Reshaping a nanobody against a DUF2493 protein

The nanobody covers a patch of a DUF2493 domain-containing protein from Hyphomicrobiales, formed by two helices, neighboring strands and a short loop.

Target sequence: MTKALICGGRNVGRTDPRVAGSQAGLELRKASAERMFVSKKMDELHQAKNFTLIIAGNEGGAERLGAQWGAANKVVVQLFERKKSSRESVIQRNTRMLDEAAPELVIAFGGGESTQALLVEANRRGVAVLEFALPKD

Starting nanobody: EVQLVESGGGLVQTGDSLRLSCAASGSLSGLNSMAWFRQAPGKQRELVARVKVSGDPYYADFAKVRFTISRDTAKQTVYLQMSSLRPEDTAVYYCAVQVEADMYWGQGTQVTVSS

Structure prediction before any mutation:
Amino acid sequence: MTKALICGGRNVGRTDPRVAGSQAGLELRKASAERMFVSKKMDELHQAKNFTLIIAGNEGGAERLGAQWGAANKVVVQLFERKKSSRESVIQRNTRMLDEAAPELVIAFGGGESTQALLVEANRRGVAVLEFALPKD
Amino acid sequence: EVQLVESGGGLVQTGDSLRLSCAASGSLSGLNSMAWFRQAPGKQRELVARVKVSGDPYYADFAKVRFTISRDTAKQTVYLQMSSLRPEDTAVYYCAVQVEADMYWGQGTQVTVSS
Repeated sequence: MTKALICGGRNVGRTDPRVAGSQAGLELRKASAERMFVSKKMDELHQAKNFTLIIAGNEGGAERLGAQWGAANKVVVQLFERKKSSRESVIQRNTRMLDEAAPELVIAFGGGESTQALLVEANRRGVAVLEFALPKD
Repeated sequence: EVQLVESGGGLVQTGDSLRLSCAASGSLSGLNSMAWFRQAPGKQRELVARVKVSGDPYYADFAKVRFTISRDTAKQTVYLQMSSLRPEDTAVYYCAVQVEADMYWGQGTQVTVSS
């Protein structure tokens, strides 16, 4: 019975509509492989941990895939959008997720500096962290 | 299941050195990291240092200069070498181990630094 926070790259599972020609097919296959990879890992971890809550931001990519997986698997989803009124940064929103939802596990799929900062802070709090590289090809 | 056996705590004086040890045994397939945390009276538990099986140690700011984390892979043991100890280092020190998605915690060992 585990509360899990899902984070990672904003482009995970997404295609860039500006990619054209022969590269468009490769982009679609890459995006599909990424979505399948995320779904498979989430299924495996859910089978092992029995997720009771999925915590995620709602800004796209891995966060969106995590939320969609929760809905599809009948796991409660708690979304944390950045508060525009206070000009909340991604880092501040991520800290708020850790404070308010108190995840027991953080799962990252790719991502950049803000994802790494979240993983470092989760580690500092003694929260288990799993980091998955996205598939190539 | 994972078992953690901590040792090395005690009462020391300001400026002294102390080495903590934590031996891990049991189901360690999928070991991710080993770490030391501490909790002083009235404060939240805080990370001191972490070492991943991939080899890069991480230190809290207060620990970067005075503390060294290391791991003996043959013994599955993590160490915390603490030097130039100060009264503010007084705390219960906890060993923590992540295996796959699970965190395991030791019972803690008291470190007391007198002025």

Numbering runs sequentially along each chain, without an antibody scheme. At the outset, the binder's CDR2 meets the target helix carrying V120 and N123, its framework covers R124 and G126, and CDR3 reaches K49, L105, A128 and V129. All structures and binding effects here are computed, not measured. Each trial alters the reference, meaning the best design so far.

1. Q: The binder's R50, in CDR2, rests against target N123 and hydrogen-bonds to its backbone. What does R50N do?
A: Predicted affinity is lower. N50 only grazes N123, probably because asparagine is too short to reach across as arginine does.

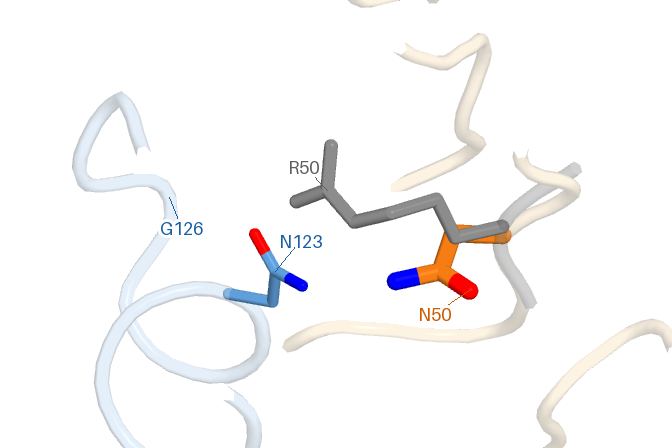
R50N beside target N123 and G126, with the old side chain gray, the new one orange and target residues blue. Dashes in these pictures mark polar contacts in a single prediction; the text follows the consensus of the predictions, so the two can differ.

2. Q: N32 in CDR1 brushes target V129, and E100 in CDR3 brushes target L130. What comes of N32T with E100L?
A: Predicted affinity is about the same, so the reference stays. T32 has no lasting contact and L100 still just brushes L130, suggesting that neither original side chain contributes much.

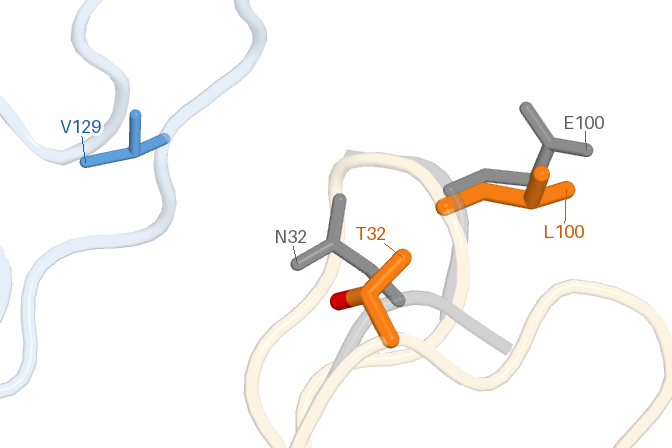
E100L and N32T, with target V129.

3. Q: A101 in CDR3 sits against target K49 and L105, while E100 skims L130. How does A101I fare together with E100W?
A: Much lower affinity is predicted. W100 meets target L45 and A48, and I101 adds L45 and L130 to alanine's partners. Isoleucine may crowd its site despite the wider contact, though the swaps are not tested separately.

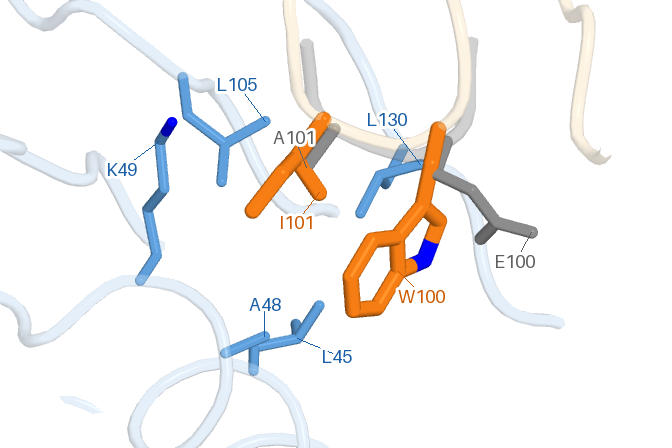
A101I and E100W among target L45, A48, K49, L105 and L130.

4. Q: What about A101S alone, at that same spot against target K49 and L105?
A: Predicted affinity is far lower, and the binder can no longer be placed reliably. Serine is hardly larger than alanine, so the likely cost is a polar hydroxyl in nonpolar surroundings.

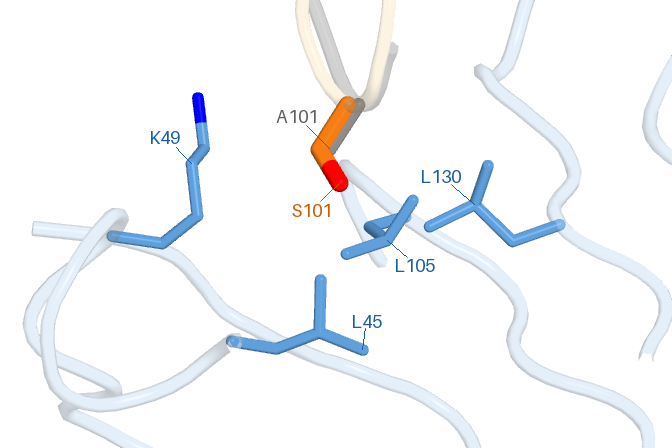
A101S laid onto the reference pose, near target L45, K49, L105 and L130.

5. Q: E100 lies at the fringe of target L130. Does shortening it through E100D matter?
A: The prediction for affinity hardly moves, and the starting design remains the reference. D100 keeps the charge and the glancing contact, so the acid's length seems unimportant.

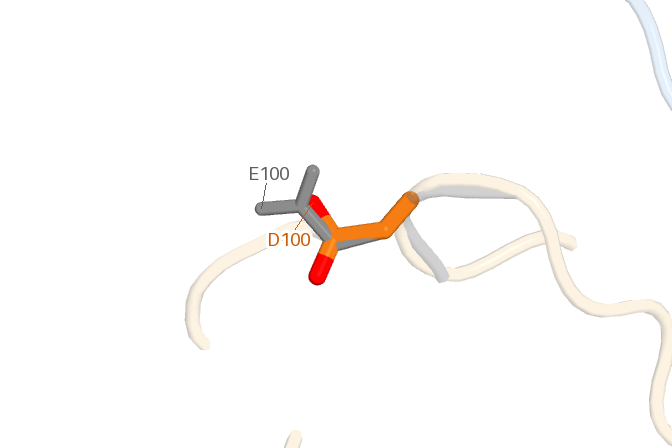
E100D, with no target residue close enough to draw.

6. Q: R50 bonds to the backbone of target N123, and E100 grazes L130. What follows from R50Y plus E100K?
A: The pair gives much lower predicted affinity, with no dependable binding position. A rigid ring may fit poorly beside N123, but the charge reversal could also contribute.

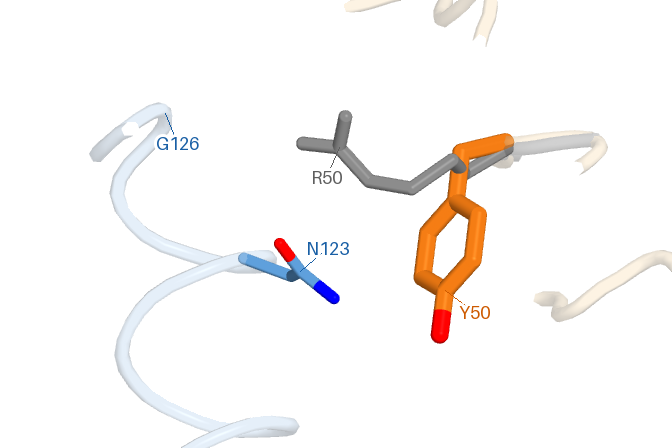
R50Y laid onto the reference pose, by target N123 and G126.

7. Q: Y58 in CDR2 leans on target V120. What happens with Y58M?
A: Predicted affinity is higher, and this becomes the reference. M58 makes only faint contact with target N123, so the contacts do not explain the gain.

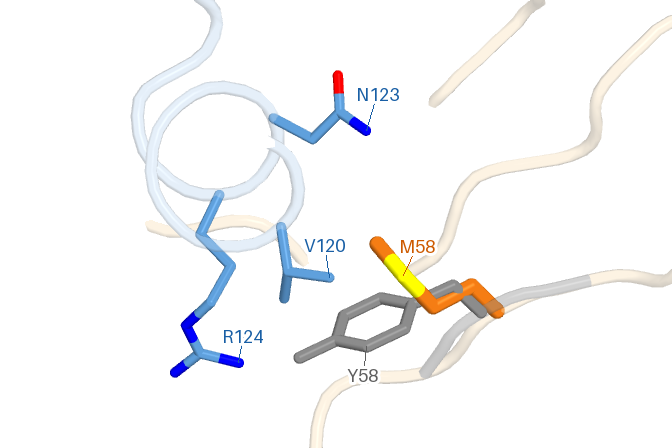
Y58M with target V120, N123 and R124.

8. Q: E100 skims target L130, and A101 nestles against K49 and L105. How do E100Q and A101Y perform?
A: Affinity is predicted to be far lower. Q100 stays marginal, while Y101 spreads over target L45, A48, K49 and L105. As with isoleucine, bulk at 101 is the plausible culprit.

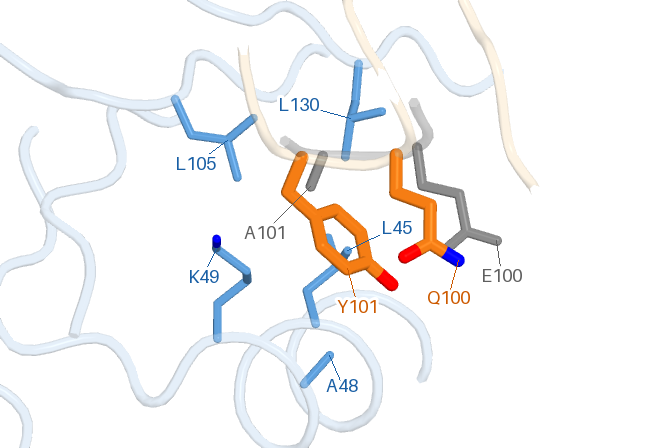
A101Y and E100Q with target L45, A48, K49, L105 and L130.

9. Q: M58 lightly touches target N123, and M103 in CDR3 rests on A128. What do M58Y and M103R do together?
A: Predicted affinity is much lower. Y58 returns to target V120, and R103 lies against G126, hydrogen-bonding to its backbone. Undoing the earlier gain probably costs something, and a charge may be a poor substitute for nonpolar contact with A128.

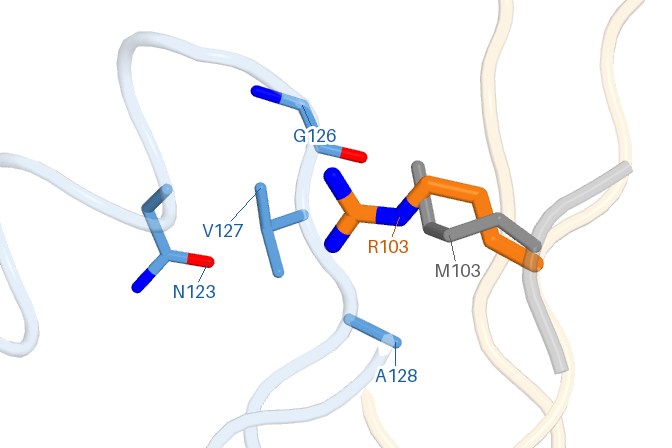
M103R near target N123, G126, V127 and A128.

10. Q: In the current reference, R50 lies against target N123. What is the effect of R50I?
A: The result is far lower predicted affinity and an uncertain placement. Short, branched and nonpolar, isoleucine presumably offers neither the reach nor the polar tip that suits N123.

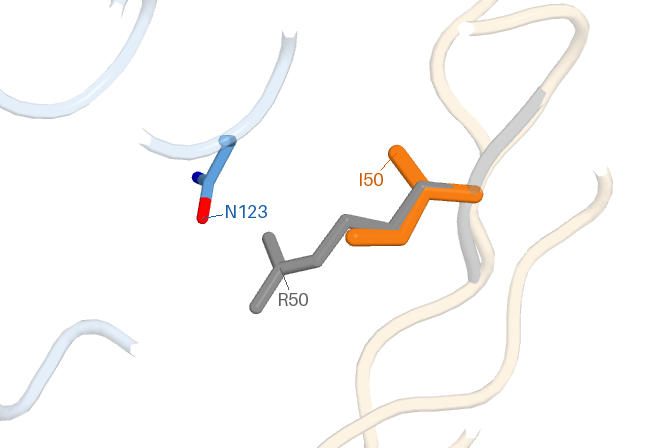
R50I laid onto the reference pose, beside target N123.

11. Q: With R50 against target N123 and E100 just reaching L130, what do R50K and E100W bring?
A: Higher predicted affinity, and both swaps enter the reference. K50 touches and hydrogen-bonds to N123, while W100 covers target L45 and A48, a nonpolar patch suited to its ring. Either could supply the gain. Since W100 is acceptable here, A101I looks the likelier cause of the loss in trial 3.

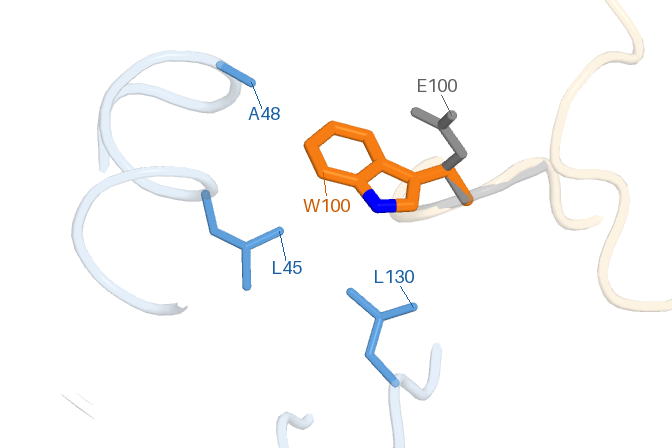
E100W with target L45, A48 and L130.

12. Q: K50 hydrogen-bonds to target N123, and D102 in CDR3 forms a salt bridge with target K49. What about K50P with D102L?
A: Predicted affinity is far lower, and no trustworthy arrangement emerges. Neither replacement can make those polar links, and proline may also distort the binder's backbone.

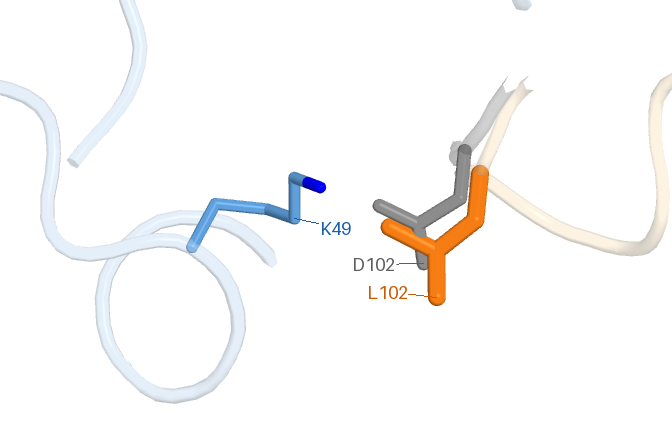
D102L laid onto the reference pose, next to target K49.

13. Q: N32 grazes target V129, and D102 pairs with K49. How does D102L fare alongside N32Y?
A: Much lower affinity is again predicted. Y32 finds no stable partner, and L102 scarcely reaches K49. The binder's L47 gains a backbone hydrogen bond with target R124, while M58 loses its contact with N123. The missing salt bridge may matter when little replaces it, though N32Y could share the blame.

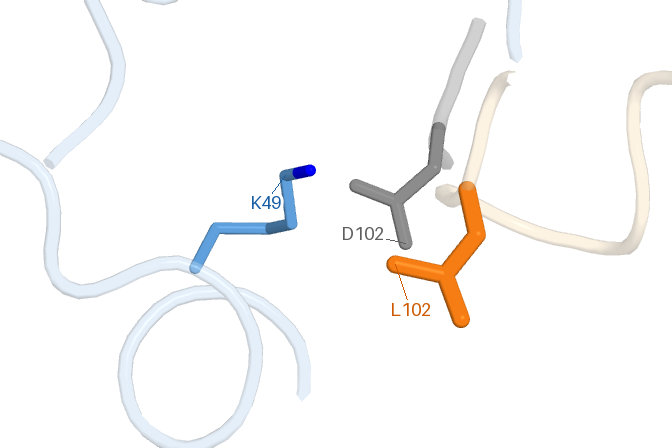
D102L beside target K49.

14. Q: P57 in CDR2 has no consistent target contact, and D102 bridges to target K49. What results from P57L and D102F?
A: Predicted affinity is higher, making this the reference. F102 lies against K49, which also gains a hydrogen bond from the backbone of binder A101. The ring may compensate for the salt bridge by covering lysine's hydrocarbon stem. L57 stays off the target but could act indirectly.

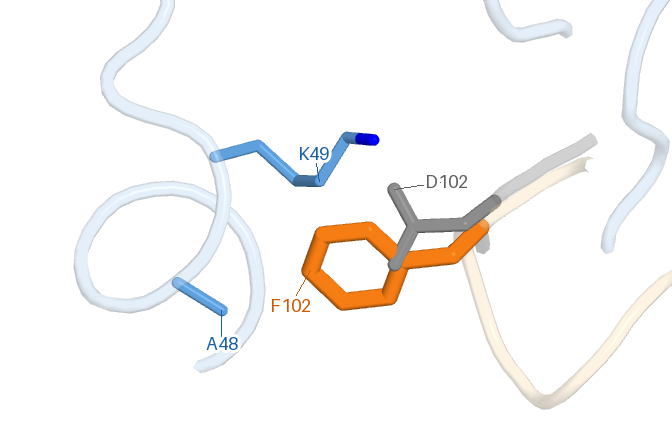
D102F with target A48 and K49.

15. Q: M58 now contacts target V120, N123 and R124, while W100 covers L45 and A48. What do M58Q and W100E do?
A: They leave predicted affinity far lower and the binding position unresolved. Both put polar groups where nonpolar side chains met the helices, a likely cost that cannot be divided between them.

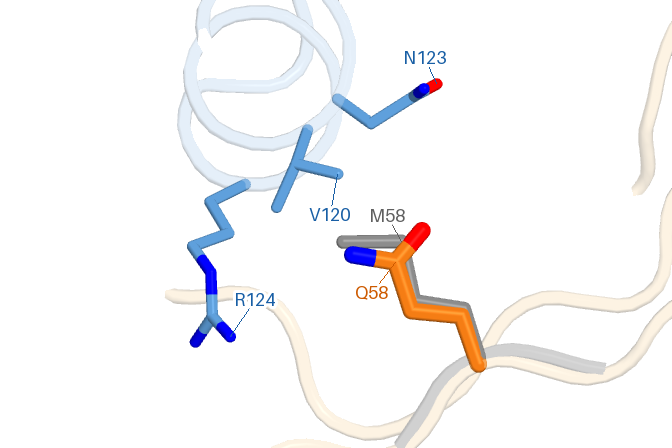
M58Q laid onto the reference pose, near target V120, N123 and R124.

The best design is the reference from trial 14, carrying R50K, P57L, Y58M, E100W and D102F. Its predicted affinity is far higher than the starting design's, and its interface is modelled with confidence.

Final nanobody: EVQLVESGGGLVQTGDSLRLSCAASGSLSGLNSMAWFRQAPGKQRELVAKVKVSGDLMYADFAKVRFTISRDTAKQTVYLQMSSLRPEDTAVYYCAVQVWAFMYWGQGTQVTVSS

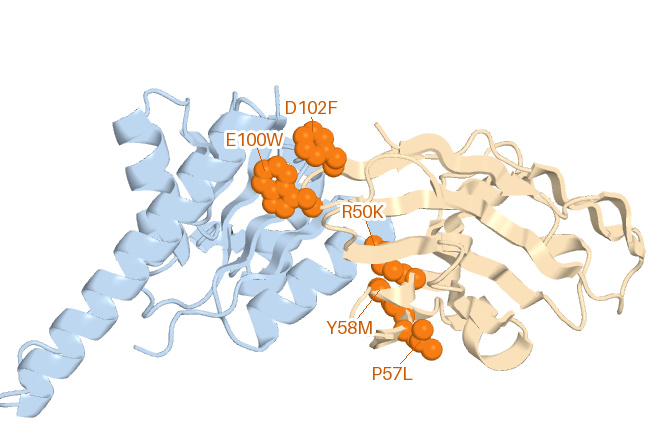
The final complex, with the target pale blue, the binder pale orange and side chains that differ from the start as orange spheres.

What does this target want from a binder? In CDR2, the predictions favor a long, flexible, positively charged hydrogen-bond donor at 50, facing target N123, and methionine at 58, against the same helix. In CDR3, they favor a small alanine at 101, against target K49 and L105, flanked by W100 over L45 and A48 and F102 along K49. Both aromatics arrive with other swaps, so their individual worth is uncertain.

The binder's Q98 and M103 meet target A128, with Q98 also hydrogen-bonding to the V129 backbone. Framework F37 and W105 cover target G126, and L47 meets R124. Of these supporting positions, only 103 is ever varied.

The predictions disfavor asparagine or isoleucine at 50 and serine at 101. On the weaker evidence of paired swaps, they also argue against tyrosine or proline at 50, bulk at 101, leucine at 102, arginine at 103, and making 58 and 100 polar together.